Minibinder mutations against an Asticcacaulis S9 peptidase domain

A tryptophan just past the end of a β-strand was the landmark of this site on the target, the peptidase S9 prolyl oligopeptidase catalytic domain-containing protein from Asticcacaulis sp. AC460. The binder was a 70-residue minibinder. All structures and binding outcomes described here came from computation, and none was measured.

Target sequence: MLQPQYRGSAGFGDAFQRAGDKHLDLMNTDLEDGVRSLAAQGTIDPKKVCVVGWSWGGYLAQAALAFTPDTYVCGVSGAGVSDLFQSLKDDNDFWWGGYGIEYWRGVIGRTGSDSDTIRATSPIEHVENFEDPLLLIHGEYDRTVSVRHSERMYEKMKKAGKDVAYIPIKFMHHGPNDKTERLQVFNAVDDFVAKAFAKVDAEKEAN

Starting binder sequence: SIEELKELLKEFAKEFRKNVEVDVEEVPEEVAERFAATGFFSLMIISPDIWLVGYIKYEGKAYRAIMKPV

Predicted structure:
């Protein structure tokens, strides 16, 4: 059976070879444009959309809630990057898929010369912009993206009075490695999303 | 082939106890590559009528896959 590359995200190695380009704002714009396109096609209800991401997708989910809060009613970040300065510091073990620090400096920027941009695009620096529920899921043994990203994001969101939940998964690494772990993660996501949609429905009935 | 991709995605969905219809739309490789640093299906949009929308590279082309519960 061809594995759809869910577990083997490194199987997209050709995509990771792209370097030298700070496209973080384009990634958020592309995601929002995709949502608008699907809504225009009648494929989705634009008032009931959650964004869910894993690893760098977890960064994008957090960025989506922070920088385009009107587009989504909830978000889930799995093993996600919250602090782009921290990502650049952790790089000697951090990015599975064969990419080194120079690739990620191309995507994120360089500390010092790009610090304003890095700060502007790090979700942890913008917790006050969050208007919708965020679920953070992280394996405690993650050696690719330190669990500290989600721990620090959770604490900062809680201190700011934001709607945040955190599910640390003991013994999990950068993602679910077997069917049981995959079901656990997706069931947690399904439950969280269902609650967000039920809240939207309850608000419609009250109005 | 596109039909083969759809069948693989249906089998993938069964692993999560979902029976789905699958539609795929070819997208520019640049779009899929912007999300590919995150891995296959590492970024998803969820809506009540859709289990998963994700990006996949298959046989040298990039696709946006839409998986709807049946």
């Amino acid at each position: 059976m061809l594995q759809p590359q869910y577990r083997g995200s490194a199987g997209f190695g050709d995509a990771f070879q792209r370097a030298g380009d700070k496209h973080l704002d384009l990634m958020n714009t592309d995601l929002e444009d995709g949502v608008r396109s699907l809504a225009a096609q009648g494929t989705i209800d634009p008032k009931k959309v959650c964004v869910v991401g894993w690893s760098w997708g977890g960064y994008l989910a957090q960025a989506a809630l922070a920088f385009t809060p009107d587009t989504y009613v909830c978000g889930v970040s799995g093993a996600g990057v919250s602090d782009l300065f921290q990502s650049l510091k952790d790089d000697n073990d951090f990015w599975w898929g064969g990419y080194g620090i120079e690739y990620w400096r191309g995507v994120i920027g360089r500390t010092g010369s790009d610090s304003d941009t890095i700060r502007a695009t790090s979700p942890i620096e913008h917790v006050e912009n969050f208007e919708d529920p965020l679920l953070l899921i992280h394996g405690e043994y993650d050696r690719t993206v330190s669990v500290r990203h989600s721990e620090r994001m959770y604490e900062k969101m809680k201190k700011a009075g934001k709607d945040v939940a955190y599910i640390p998964i003991k013994f999990m690494h950068h993602g679910p490695n077997d069917k049981t772990e995959r079901l656990q993660v997706f069931n947690a996501v399904d439950d969280f999303v269902a609650k967000a949609f039920a809240k939207v429905d309850a608000e419609k009935e009250a109005n | 082939s596109i039909e083969e991709l759809k069948e693989l995605l249906k089998e993938f969905a069964k692993e999560f106890r979902k029976n789905v219809e699958v539609d795929v739309e070819e997208v520019p490789e640049e779009v899929a590559e912007r999300f590919a640093a995150t891995g296959f299906f590492s970024l998803m949009i969820i809506s009540p009528d859709i289990w998963l929308v994700g990006y996949i590279k298959y046989e040298g082309k990039a696709y946006r896959a839409i998986m709807k519960p049946v």

In the starting model, the binder's second strand and the loop before it ran alongside target Cys50 to Trp54, joined by backbone hydrogen bonds. The binder's first helix lay against the target helix carrying Arg182 and Phe186, and its second helix reached target Arg18 and Asp30. Each trial mutated the running best, initially the starting design, and was compared with it.

Trial 1. With Arg64Leu, the predicted affinity for the target stayed about where it was. The arginine, on the binder's fourth strand, had only grazed target Ser37, and the leucine found no lasting partner. The pose shifted and binder Ile66 left target Thr43, apparently at little cost. The mutation was not kept.

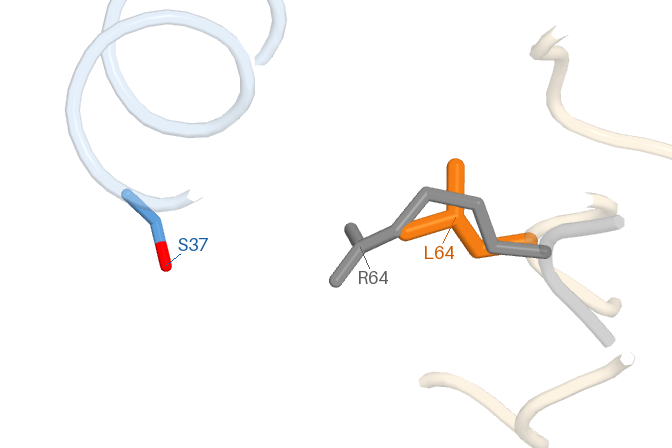
Arg64Leu beside target Ser37, with the old side chain in gray, the new one in orange and target residues in blue. Dashes in these pictures mark polar contacts in a single prediction; only those that persist from model to model count as bonds in the text.

Trial 2. Ala36Leu/Ser42Thr/Ile45Glu was evaluated, and the predicted verdict was a loss. The variant could not be placed reliably and was discarded. In the binder's central loop, Ala36 had rested on target Phe12 and Ser42 had bonded to the Trp54 backbone. On the second strand, Ile45 had nestled among target Leu31, Val35 and Val51. Burying a carboxylate there was a plausible cause, although no mutation was tested separately.

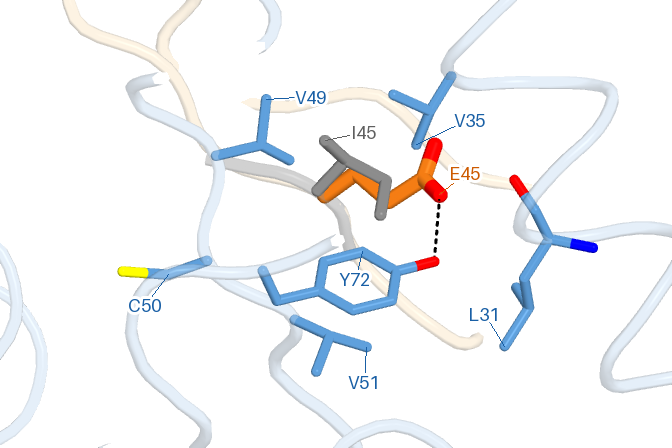
Ile45Glu with target Leu31, Val35, Val49, Cys50, Val51 and Tyr72.

Trial 3. The modelled outcome of Ile66Glu for engagement of the target was essentially no change. The fourth-strand isoleucine had leaned on target Thr43, whereas the glutamate held no contact. In a shifted pose, binder Arg34 lost its salt bridge to target Asp30 and binder Val53 left target Leu38, while binder Phe12 reached target Phe186. The Thr43 contact seemed dispensable, and the starting design stayed.

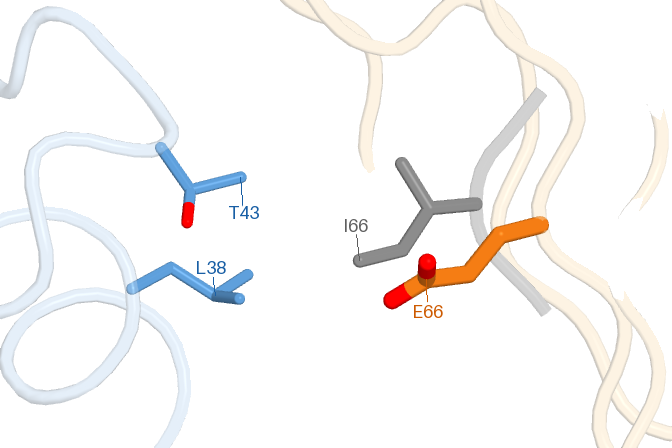
Ile66Glu near target Leu38 and Thr43.

Trial 4. Once Ala36Tyr/Phe40Gln/Leu43Met was in the sequence, expected affinity was about the same. The binder's loop positions 36 and 40 gave up target Phe12 and Pro4, respectively. On the second strand, Leu43 had sat against target Leu31 and Leu60, but methionine merely brushed Val51 to Gly53. The pose moved, and binder Ile50 and Ile66 left target Thr43. The contacts did not explain why these losses cost so little. Nothing was carried forward.

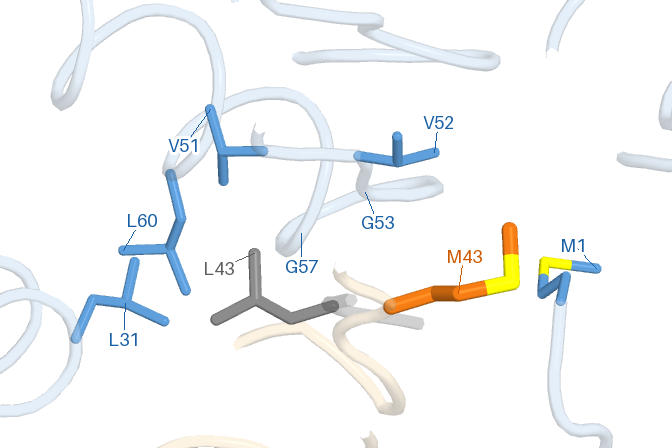
Leu43Met with target Leu31, Val51, Val52, Gly53 and Leu60.

Trial 5. In the computational screen, Ala36Val/Ala37Asn/Phe41Met was predicted to leave binding roughly unchanged. As the pose shifted, binder position 36 traded target Phe12 for Gln3. Position 37 stayed in loose contact around target Trp56 and Tyr103, and position 41 went from skimming Pro4 to skimming Leu2 and Trp54. This stretch of binder loop appeared to accept varied side chains. The mutations were set aside.

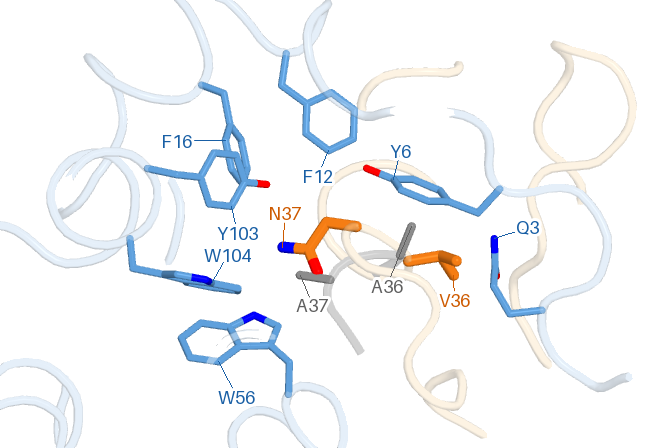
Ala36Val and Ala37Asn with target Gln3, Tyr6, Phe12, Trp56 and Tyr103.

Trial 6. The Ser42Pro substitution was about neutral for predicted affinity. The loop serine's backbone hydrogen bond to target Trp54 disappeared, consistent with proline having no amide hydrogen, and only light contacts with Gln5 and Val52 to Trp54 remained. Binder Ile66 also left target Thr43. The rest of the strand pairing may have been enough to hold the binder. Serine was retained.

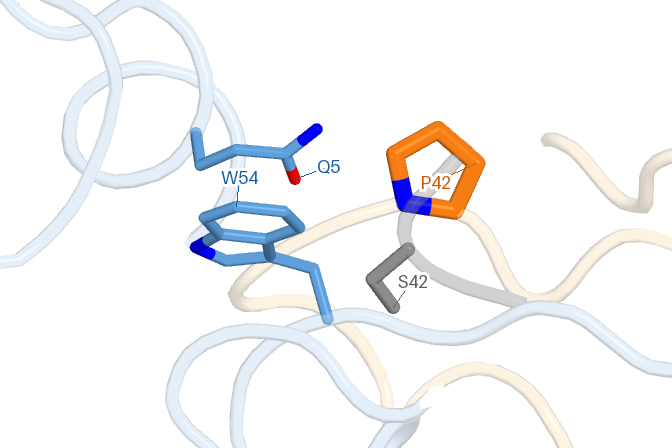
Ser42Pro beside target Gln5 and Trp54.

Trial 7. With Phe16Gln/Glu29Pro/Arg64Leu, predicted affinity rose, and the variant became the running best. On the binder's first helix, Phe16 had covered target Arg182, Leu183 and Phe186, and glutamine kept only Phe186, which binder Phe12 now also reached. Binder Ser42 and Ser47 gained hydrogen bonds to the backbones of target Trp54 and Asp45, respectively, while binder Ile45 left target Leu31 and binder Val53 left Leu38. Neither position 29, in the second helix, nor position 64 held a target contact. Arg64Leu alone had been neutral, which pointed to the other mutations or to the combination.

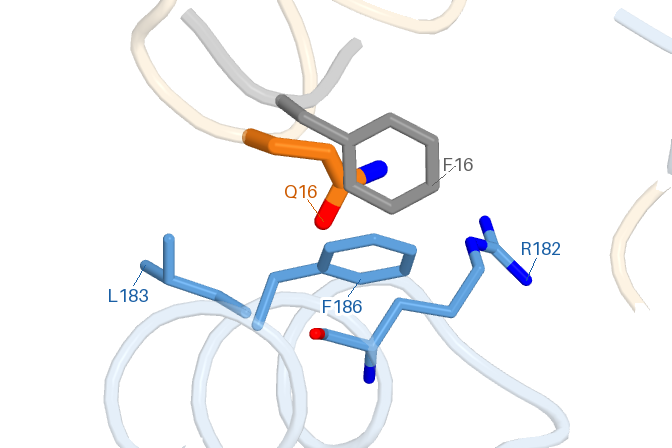
Phe16Gln with target Arg182, Leu183 and Phe186.

Trial 8. Glu11Leu/Ala37Val/Ile50Glu was evaluated, and the predicted verdict was a large loss. No dependable pose emerged, and the variant was dropped. Binder Glu11, in the first helix, and Ala37 had lacked stable target contacts, and Ile50, in the loop after the second strand, had only brushed target Thr43 and Ile44. Such sparse contacts did not explain the result. A charge at position 50 may have suited its largely nonpolar surroundings poorly, but it was not isolated.

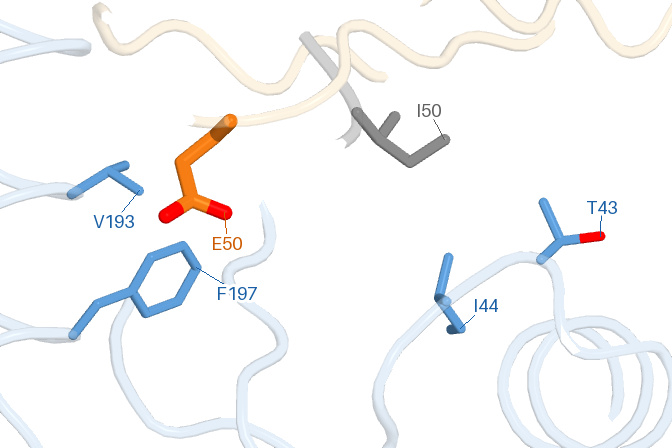
Ile50Glu, with the variant laid onto the earlier design's pose, near target Thr43, Ile44, Val193 and Phe197.

Trial 9. The modelled outcome of Glu15Pro for target engagement was a loss. The glutamate had lain against target Lys179 and formed a salt bridge with Arg182, whereas proline just grazed Asn187. The pose shifted, breaking the binder's links from Gln16 to target Phe186 and from Lys18 to Asp190, plus a Ser42 hydrogen bond to Trp54. Proline probably both removed a useful charge and distorted the first helix. It was not kept.

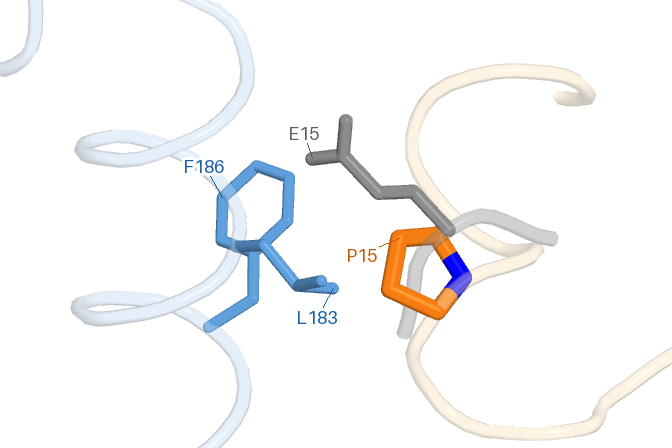
Glu15Pro, with the old binder laid onto the new pose, near target Leu183 and Phe186.

Trial 10. Once Ser47Asn was in the sequence, expected affinity was lower. Like serine, the asparagine just past the binder's second strand touched target Ile44 and hydrogen-bonded to the backbones of Asp45 and Lys48, so local contacts did not explain the drop. The pose moved, however, and binder Ser42 lost a hydrogen bond to target Trp54. The larger side chain may have nudged the strand out of place. Serine stayed.

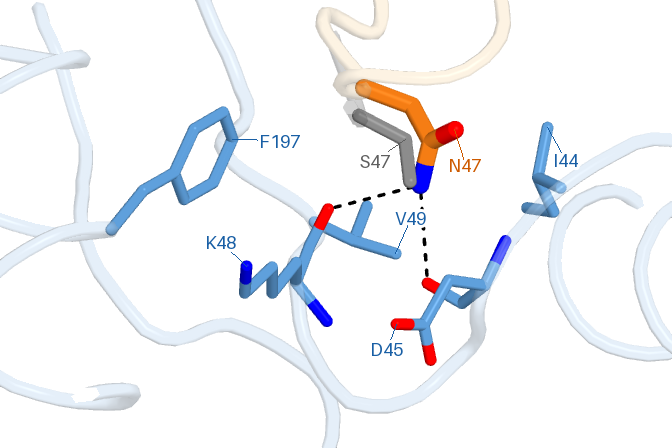
Ser47Asn with target Ile44, Asp45, Lys48, Val49 and Phe197.

Trial 11. In the computational screen, Ile50Val was predicted to strengthen binding greatly, and it gave a new running best. Isoleucine had brushed target Thr43 and Ile44, and valine brushed only Thr43. Elsewhere, binder Gln16 gained a hydrogen bond to the target Leu183 backbone and binder Val53 regained target Leu38, while binder Ile45 left Val49. These modest changes hardly accounted for so large an effect. A shorter side chain that was still nonpolar may have let the binder seat better.

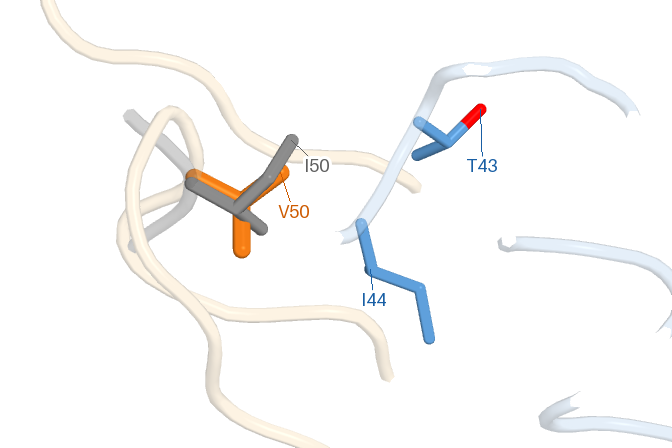
Ile50Val beside target Thr43 and Ile44.

Trial 12. The Phe35Arg substitution reduced predicted affinity. From the binder's second helix, the phenyl ring had pressed against target Asp30, Leu31 and Leu60. Arginine kept Asp30 and hydrogen-bonded to its backbone but abandoned both leucines. Binder Gln16 lost its bond to target Leu183, and new contacts from binder Phe41 to target Phe186 and binder Ile45 to Val49 did not compensate. Covering the leucines seemed worth more than a polar contact, and phenylalanine remained.

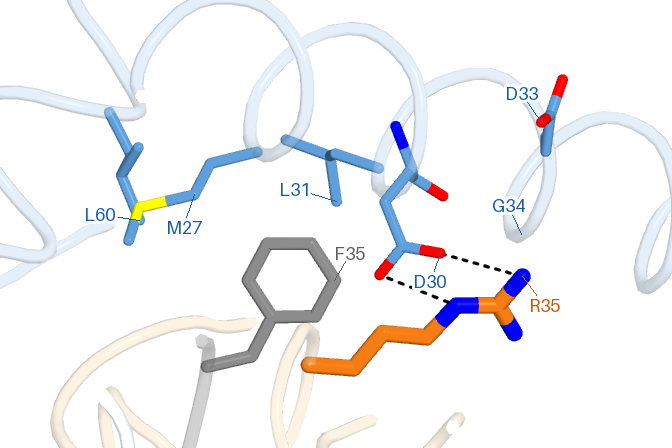
Phe35Arg with target Met27, Asp30, Leu31 and Leu60.

Trial 13. With Ala37Pro, predicted affinity stayed about level. Neither residue at this binder loop position held a lasting target contact, although binder Leu43 picked up target Val51 and binder Ile45 picked up Val49. The loop evidently accommodated a more rigid backbone without benefiting from it. The running best was unchanged.

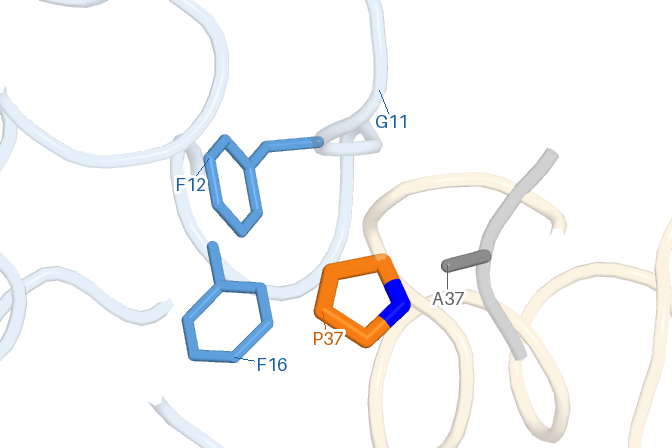
Ala37Pro, with the old binder laid onto the new pose, near target Gly11, Phe12 and Phe16.

Trial 14. Ser42Glu/Ile45Leu/Trp51Pro was evaluated, and the predicted verdict was a large loss. The variant had no trustworthy placement and was discarded. Binder Ser42 had hydrogen-bonded to the backbones of target Trp54 and Gly57, and binder Ile45 had touched Val35 and Val51. Binder Trp51, on the third strand, had rested against target Phe186 and hydrogen-bonded to Asp190. A strand-breaking proline or a bulky acid at position 42 could each have done harm, but the trial did not separate the mutations.

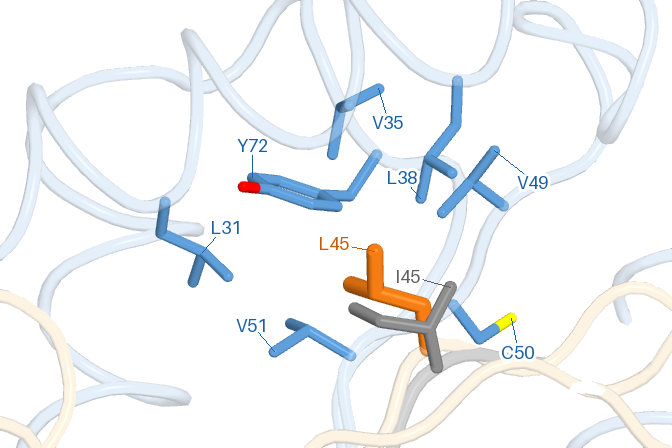
Ile45Leu with target Leu31, Val35, Leu38, Val49 and Val51.

Trial 15. The modelled outcome of Glu25Arg/Val31Ile/Ile45Leu for target engagement was an improvement, making this the running best. Binder positions 25, on the first strand, and 31, in the second helix, had lacked stable contacts. Arg25 now hydrogen-bonded to target Gln41, and Ile31 reached target Asp30. Binder Leu45 kept target Val35 and Val51 and added Val49. Binder Gln16 lost its bond to target Leu183, and binder Val53 left Leu38. No single mutation could be credited, but leucine's acceptance here suggested that Ser42Glu or Trp51Pro lay behind the previous loss.

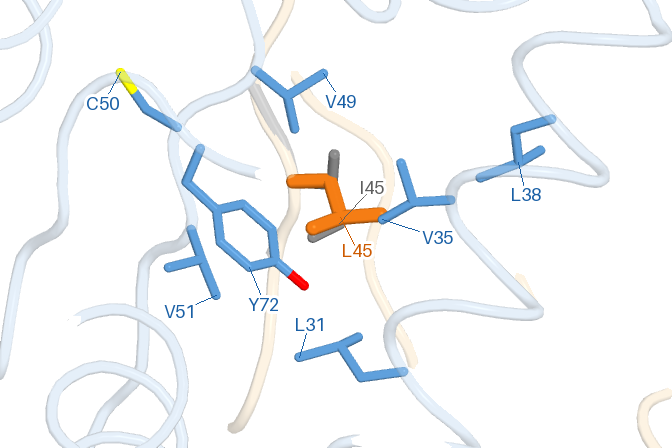
Ile45Leu among target Leu31, Val35, Leu38, Val49 and Val51.

The best design overall came from trial 15 and carried Phe16Gln/Glu25Arg/Glu29Pro/Val31Ile/Ile45Leu/Ile50Val/Arg64Leu. It was predicted to bind far better than the starting design, with a confidently modelled interface.

Final binder sequence: SIEELKELLKEFAKEQRKNVEVDVREVPPEIAERFAATGFFSLMLISPDVWLVGYIKYEGKAYLAIMKPV

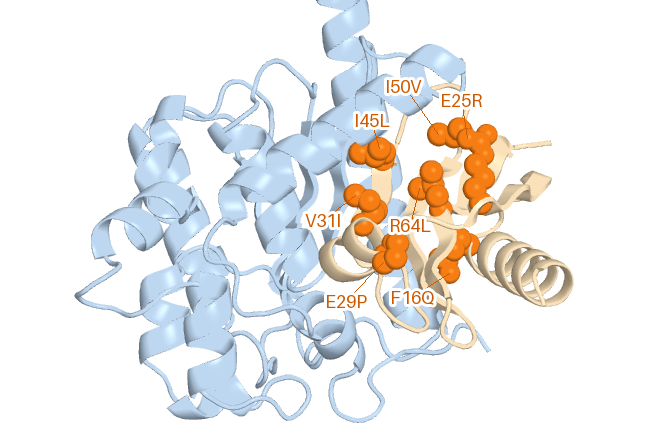
The whole final complex, with the target in pale blue, the binder in pale orange and the side chains that differ from the start as orange spheres.

The predictions favored a binder strand paired with the target's, with binder Met44 and Ile46 bonding to the backbones of target Val52 and Cys50. Nonpolar binder side chains flanked this pairing: Phe35 and Leu43 on target Leu31 and Leu60, leucine or isoleucine at 45 against target Val35 and Val51, and Phe12, Met44 and Trp51 around target Phe186. Small residues were favored beyond the strand, with serine at binder position 47 and valine at 50.

At the rim, the favored design paired binder Glu15, Lys18, Glu33 and Arg34 with target Arg182, Asp190, Arg18 and Asp30, respectively, though only Glu15 was mutated. Binder positions 36, 37, 40, 41, 64 and 66 appeared tolerant. The predictions argued against proline at 15, arginine at 35 and asparagine at 47. Glutamate at 42, 45 or 50 and proline at 51 also looked best avoided, with less certainty because each was tried only alongside other mutations.